We start with a 73-residue minibinder that lays two helices against uridine kinase from Bacillales.

The target sequence is: MIIGIDGLGGSGKTIYARELQQQIGGSMLFHLDDFIHTKKIRYNDEFEEWYGYYHLQWRYDYLIETLLRPMKSGLCVNQTVEFYDKENDCHLRRCIEIPIGTTVIIEGVFLQRSELRQYFDFVIYLDVDKETRLKRVVERDLYIGSEEEITHKYENRYFPAEETYSEKCNPLALADFIQK

The starting binder is: GPEEFKAALWQTLVMYAEPDKEQSQAKALLRETKESPDKDEELMAENRVKIAEDGAEKQKLRARVKEINDAQN

The two are predicted to dock like this:
């Protein structure tokens, strides 16, 4: 079974997914942010910041081919998988084994995009208002820069991409459960 | 409130996702697939039947999850 934990940035997906994993014995948790491109690819000056976040950020084809399609086809996963290393802006290889019938939880933004939605058996959407989400991410991300720098990045990169997601995919309507 | 619907959802998912039986079956299938190409074709046929049965169970759980979601609204 493949469970998606969807929600916009600052909605608490990571904590929610970890807690759910602890309740489901023998389950595995994957973070979508482990499957991102390097900075050279995802920050492209030919495009606006939000386009880079929505279109250039995640290795969707890689995630589909290495994990999602095999699991959806009832196959085990037993292979070397690349994970993003934030410290060095590169990919590190890890051996991953997912036995048939293992419950897998994937948490991340934009999970209900047309490229991905078909692979999830159940999607839980964390419905948190923008003001609450912004407050959380400012407090969390103060190490990046000033509050002004963080707010500018959210206004030009993350929020417009999140608006695009809401308009294109209507994730509240697609989700199997809305966590309020 | 939202916590009681979360608890109902999570209990439903935990009940479906009982790991011990499925992990044992998956490990046995993986071992046989690696050791015998002729058994691999037979095991893939058996695996397709199990996928169809699991698909029916997932539809029941999806309906239950929808009931819980609708009850909170």
């Amino acid at each position: 079974m493949i469970i998606g934990i969807d929600g916009l940035g600052g909605s608490g997906k990571t904590i929610y997914a970890r807690e759910l994993q602890q309740q489901i014995g023998g389950s595995m948790l994957f973070h979508l942010d482990d499957f991102i491109h390097t900075k050279k690819i995802r920050y492209n000056d030919e495009f606006e910041e939000w386009y880079g976040y929505y279109h250039l950020q995640w290795r969707y084809d890689y995630l589909i081919e290495t994990l999602l399609r095999p699991m959806k086809s009832g196959l085990c996963v037993n292979q070397t998988v690349e994970f993003y290393d934030k410290e060095n802006d590169c990919h590190l290889r890890r051996c991953i084994e997912i036995p048939i019938g293992t419950t897998v939880i994937i948490e991340g933004v934009f999970l209900q995009r047309s490229e991905l939605r078909q692979y999830f058996d159940f999607v839980i959407y964390l419905d948190v208002d923008k003001e609450t989400r912004l407050k959380r991410v400012v407090e969390r991300d103060l190490y990046i820069g000033s509050e002004e720098e963080i707010t500018h990045k959210y206004e030009n990169r993350y929020f417009p991409a999140e608006e695009t997601y809401s308009e294109k995919c209507n994730p509240l309507a697609l989700a199997d459960f809305i966590q309020k | 409130g939202p916590e009681e619907f979360k608890a109902a959802l999570w209990q439903t998912l935990v009940m479906y996702a009982e790991p011990d039986k499925e992990q044992s079956q998956a490990k046995a299938l993986l071992r046989e697939t690696k050791e015998s190409p002729d058994k691999d074709e037979e095991l893939m046929a058996e695996n397709r039947v199990k996928i169809a049965e699991d698909g029916a169970e997932k539809q029941k759980l999806r309906a239950r999850v929808k009931e819980i979601n609708d009850a909170q609204n």

On the binder's first helix, Leu9, Trp10, Leu13 and Ala17 cover a largely hydrophobic patch that includes target Tyr16, Leu20, Ile24 and Ile124, while binder Lys6 pairs with target Glu19. The second helix crosses target Phe122 and Phe177, with binder Arg62 and Asn69 hydrogen bonding to the target backbone. All structures and binding effects here are computed, and would need experiments to confirm them.

Our first mutant, P2V+E22L+R62Y, ranks far lower than the start, and cannot be placed reliably on the target. Binder Pro2 and Glu22 contribute little contact, but Arg62 has a salt bridge to target Asp176 that tyrosine cannot make, so it is the likeliest suspect.

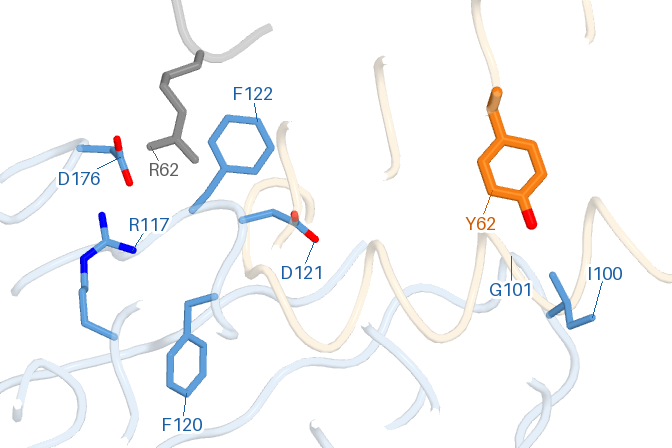
R62Y is overlaid on the earlier pose near target Asp121, Phe122 and Asp176, with the old side chain gray, the new one orange and target residues blue. Dashes in these pictures mark polar contacts in a single prediction; a bond that most other predictions lack is treated as absent in the text.

L13F+Y16R+A17S is predicted to be very damaging, leaving no dependable pose. Enlarging binder Leu13 beside target Leu20 while making its neighbours more polar may spoil the hydrophobic fit, though we cannot separate these effects.

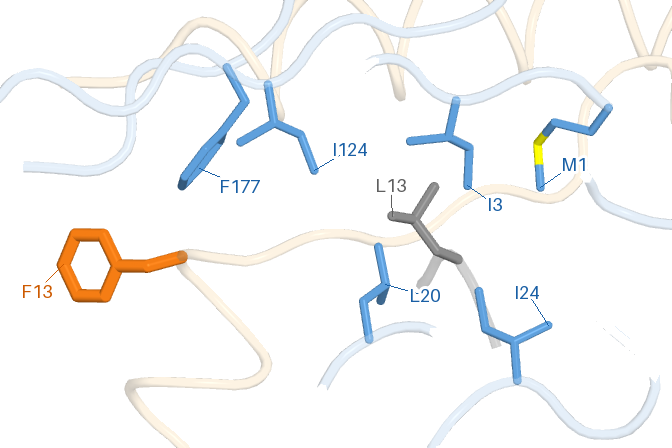
L13F is laid onto the earlier pose among target Ile3, Leu20 and Ile124.

W10F+L29E ranks higher and becomes the current lead. Binder Phe10 loses tryptophan's hydrogen bond to target Tyr16 but still rests against target Tyr16, Glu19, Leu20 and Gln23, suggesting that the smaller ring suffices. Elsewhere, binder Pro19 reaches target Gly101, while binder Met44 and Asn47 let go. Binder position 29 has no lasting contact either way, but may share the credit.

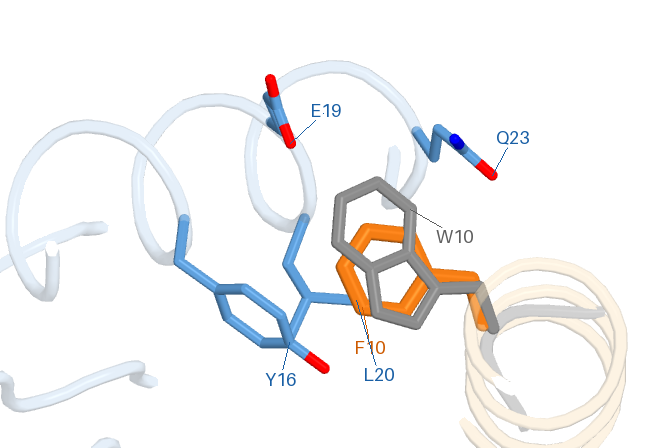
W10F is shown with target Tyr16, Glu19, Leu20 and Gln23.

Against this new lead, F5D+Y16R+N69G ranks far lower, and its placement is uncertain. Glycine removes the binder Asn69 side chain, which meets target Phe177 and bonds to the backbone of target Ile178, and it may also loosen the helix. The other mutations put charges near target Phe177 and Met1.

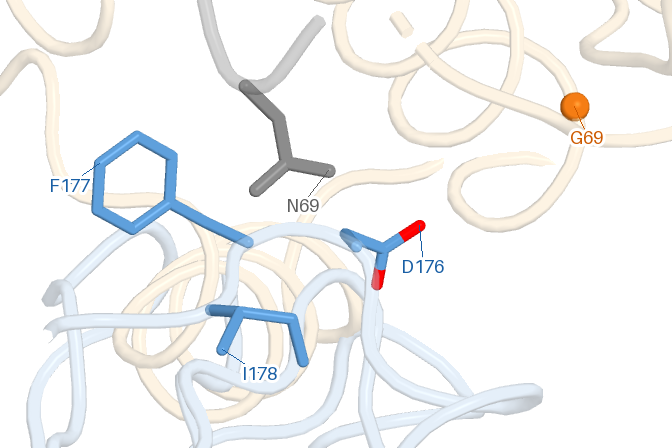
N69G is overlaid on the earlier pose beside target Asp176, Phe177 and Ile178.

P19A+E35Q+Q59A is predicted to be strongly advantageous, and we carry all three forward. None of the new side chains steadily touches the target, so their contacts do not explain the gain. Binder Lys21 takes over from Pro19 at target Gly101, binder Asp20 gains a hydrogen bond to the backbone of target Met1, and binder Lys58 loses its salt bridge to target Asp121. Removing a proline may let the first helix settle better, but that mutation is never tested alone.

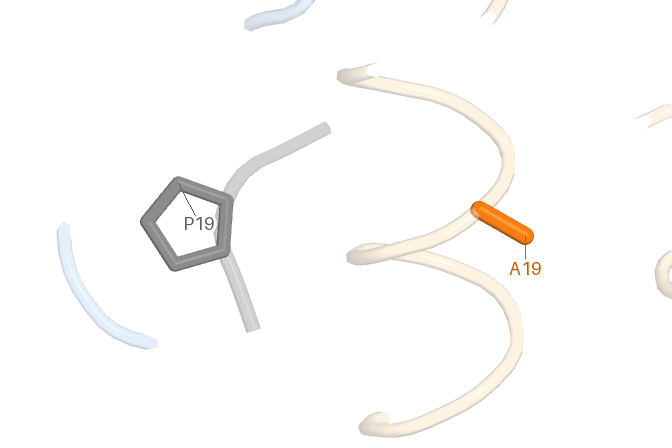
P19A is shown with the old binder laid onto the new pose.

F5Y+L13F+A17L ranks far below the current lead. Binder position 5 still only grazes target Phe177. Binder Phe13 adds contacts with target Ile3 and Ile124, and binder Leu17 with target Met1 and Thr103, yet binder Val14 and Asp20 lose their hold. The extra bulk plausibly shifts the helix, so more contact need not mean a better fit.

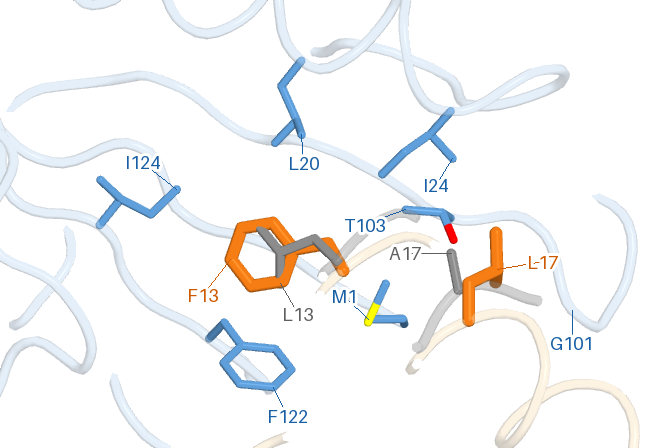
L13F+A17L is shown among target Met1, Leu20, Ile24, Thr103, Phe122 and Ile124.

With K6Q+L13S+N69Y, the prediction is severely damaging, and no clear pose emerges. The binder gives up the charge that pairs with target Glu19, the leucine against target Leu20 and Phe122, and the amide that bonds to target Ile178. Any of these could matter.

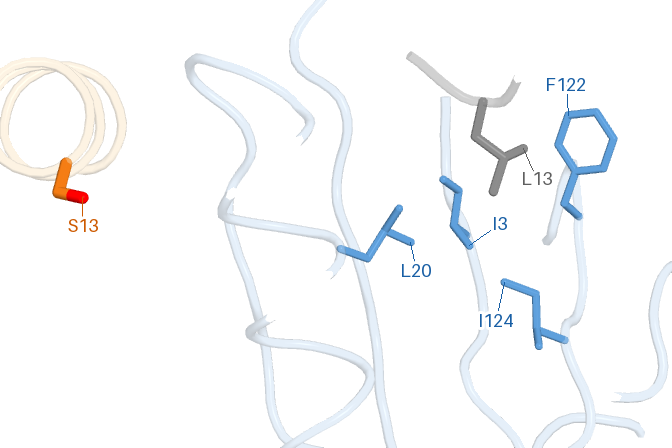
L13S is laid onto the earlier pose near target Leu20, Phe122 and Ile124.

A17G+D20N is predicted to be tolerated, ranking about level, so the current lead stays. Binder Gly17 loses alanine's contact with target Ile24, and binder Asn20 stays against target Met1 without the hydrogen bond. Apparently neither interaction is essential.

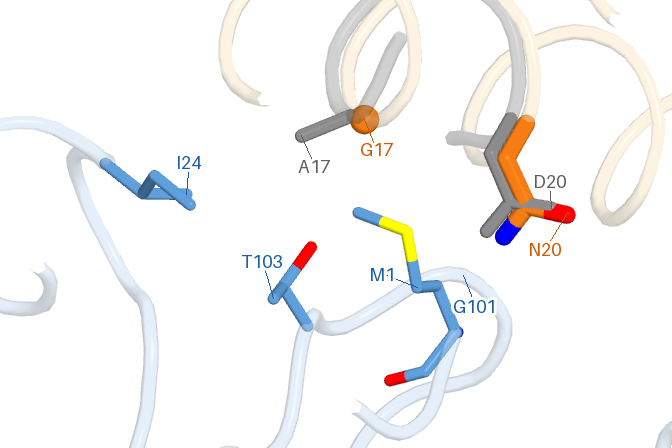
A17G+D20N appears with target Met1, Ile24, Gly101 and Thr103.

S24Q+V65L+Q72I leaves the ranking essentially unchanged and is not kept. Binder Leu65 covers target Phe122 as valine does, and binder Gln24 leans on target Gly101. The hydrogen bond from binder Gln72 to the backbone of target Ile178 disappears, but binder Asn73 supplies one, perhaps compensating.

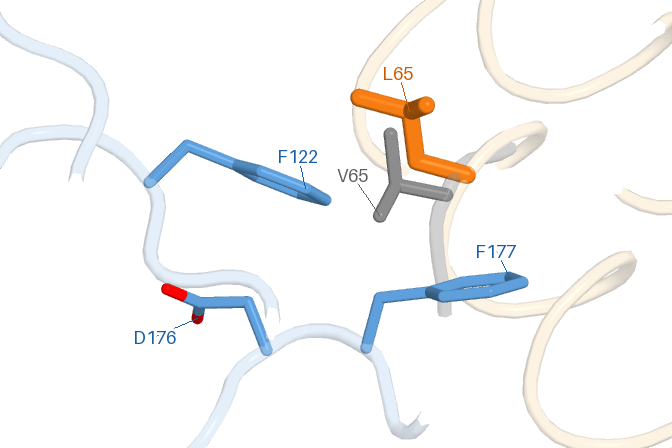
V65L is shown beside target Phe122, Asp176 and Phe177.

F10L+S24P+R62Y ranks much lower. Binder Leu10 keeps target Leu20 and Gln23 but no longer reaches target Tyr16 or Glu19. Binder Tyr62 retains the hydrogen bond to target Asp121 but lacks the salt bridge. Proline may also distort the first helix, where Lys21 and Ala28 lose contact with the target.

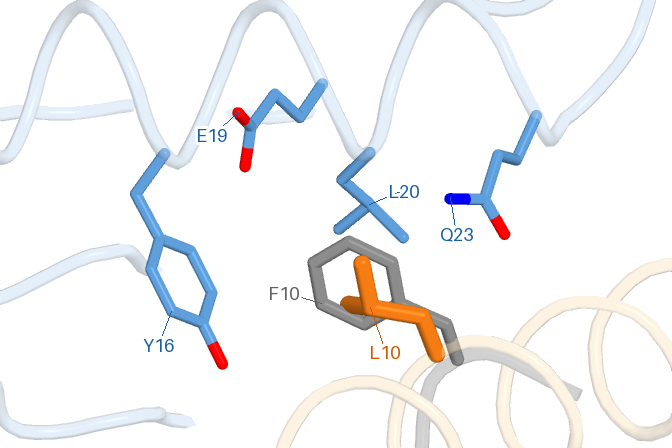
F10L appears with target Tyr16, Glu19, Leu20 and Gln23.

F5G+L9F ranks alongside the current lead, which we retain. Binder Phe9 meets target Ile124 and Phe177 just as leucine does, and binder position 5 remains marginal. Binder Ile68 loses target Phe177, with no evident net cost.

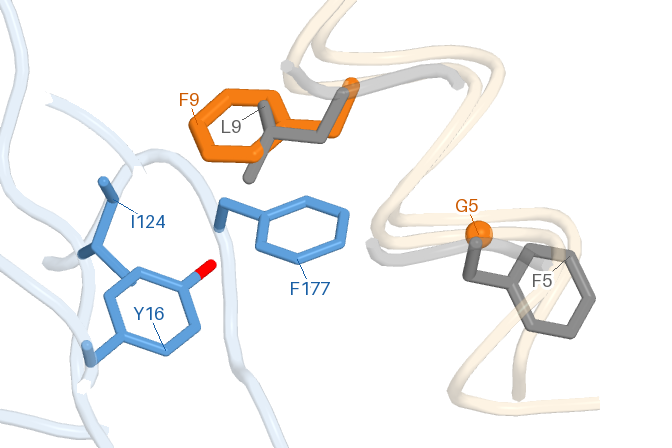
F5G+L9F is shown near target Tyr16, Ile124 and Phe177.

F5Y+L13H is predicted to be highly damaging, with no trustworthy placement. Since binder position 5 can accept even glycine, suspicion falls on His13, whose polar ring probably suits target Leu20 and Phe122 less than leucine does. A contribution from the tyrosine cannot be excluded.

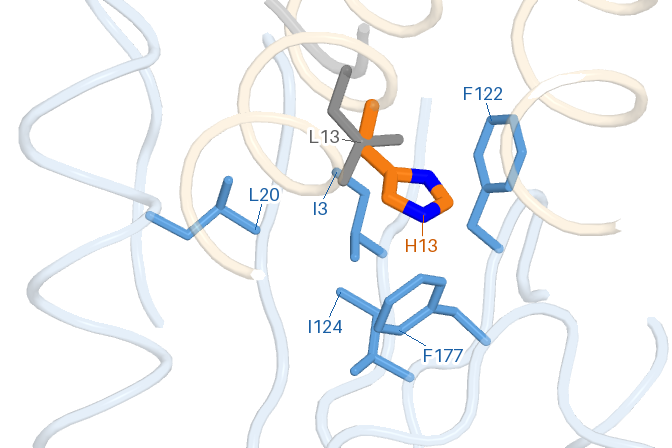
L13H is overlaid on the earlier pose among target Ile3, Leu20, Phe122 and Ile124.

F10W+A17F+V65K ranks far lower, and its pose is unresolved. The starting design accommodates that tryptophan, so likelier causes are a bulky ring replacing alanine beside target Ile24, or a charge replacing valine against target Phe122.

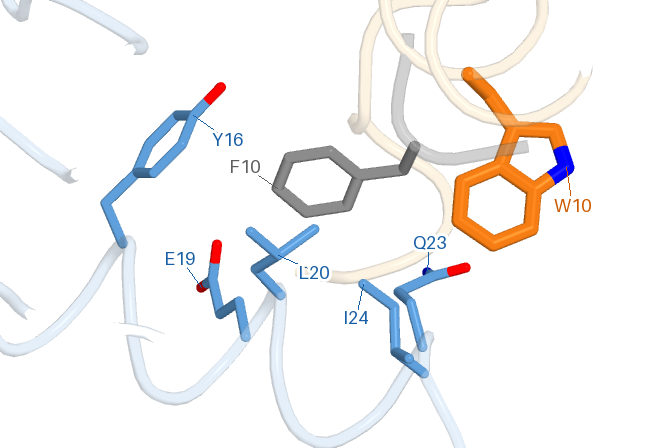
F10W is shown with target Tyr16, Glu19, Leu20, Gln23 and Ile24.

K6N+Q25L comes out as tolerated, with no gain to carry forward. Binder Asn6 gives up lysine's salt bridge and touches target Phe177 instead, while binder Phe5 moves against target Tyr16 and Glu19, possibly offsetting the loss. Binder position 25 only brushes target Ile100 either way.

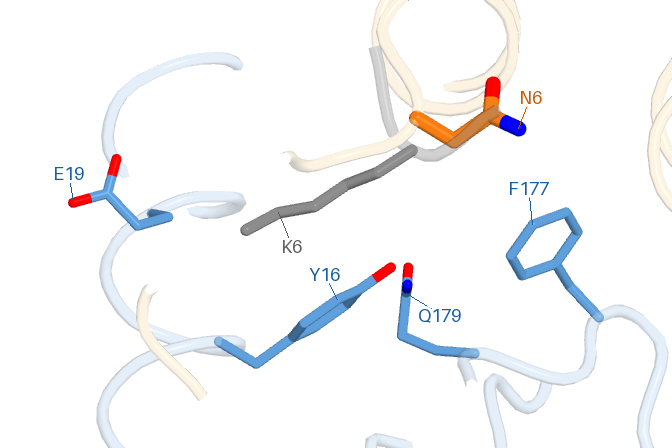
K6N appears among target Tyr16, Glu19, Phe177 and Gln179.

L9I+K21Y ranks about the same as the current lead and is set aside. Binder Ile9 keeps target Phe177 but loses target Ile124, and binder Tyr21 preserves the contact with target Gly101. Peripheral hydrogen bonds come and go, and may balance out.

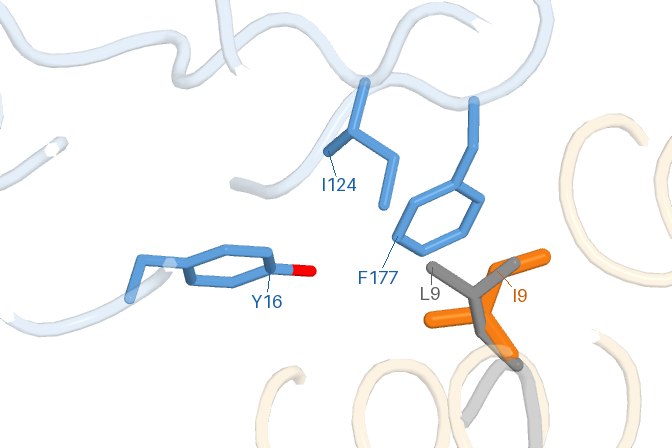
L9I is shown beside target Tyr16, Ile124 and Phe177.

The best design overall therefore combines W10F+L29E with P19A+E35Q+Q59A. It ranks far higher than the start, and its interface is predicted with confidence.

Its sequence is: GPEEFKAALFQTLVMYAEADKEQSQAKAELRETKQSPDKDEELMAENRVKIAEDGAEKAKLRARVKEINDAQN

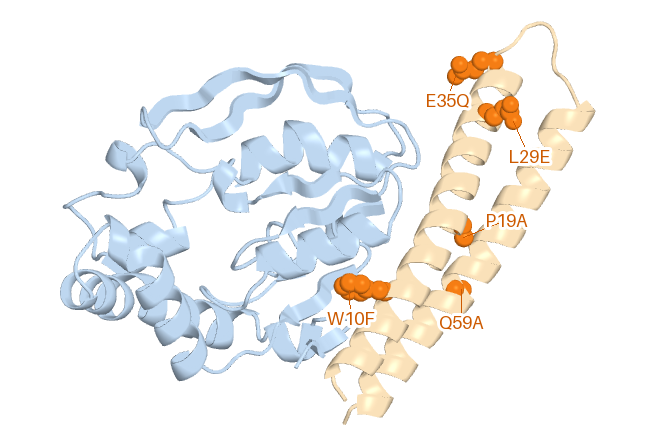
The final complex shows the target in pale blue and the binder in pale orange, with side chains that differ from the start as orange spheres.

So what does this target want? On the binder's first helix, the predictions favor a hydrophobic face of the right size: phenylalanine at 10 spanning target Tyr16 and Leu20, leucine at 13 against target Leu20 and Phe122, and a small residue at 17. Every mutant that replaces binder Leu13 ranks far lower, though always with other mutations present. Binder position 9 accepts several hydrophobic shapes, and the salt bridge from position 6 appears dispensable.

On the second helix, they favor Arg62 for target Asp121 and Asp176, valine or leucine at 65 over target Phe122, and Asn69 for the backbone of target Ile178. With the same caution about combined mutations, they argue against proline in the middle of the first helix, extra bulk at binder positions 13 and 17, and polar or charged side chains at 13 and 65.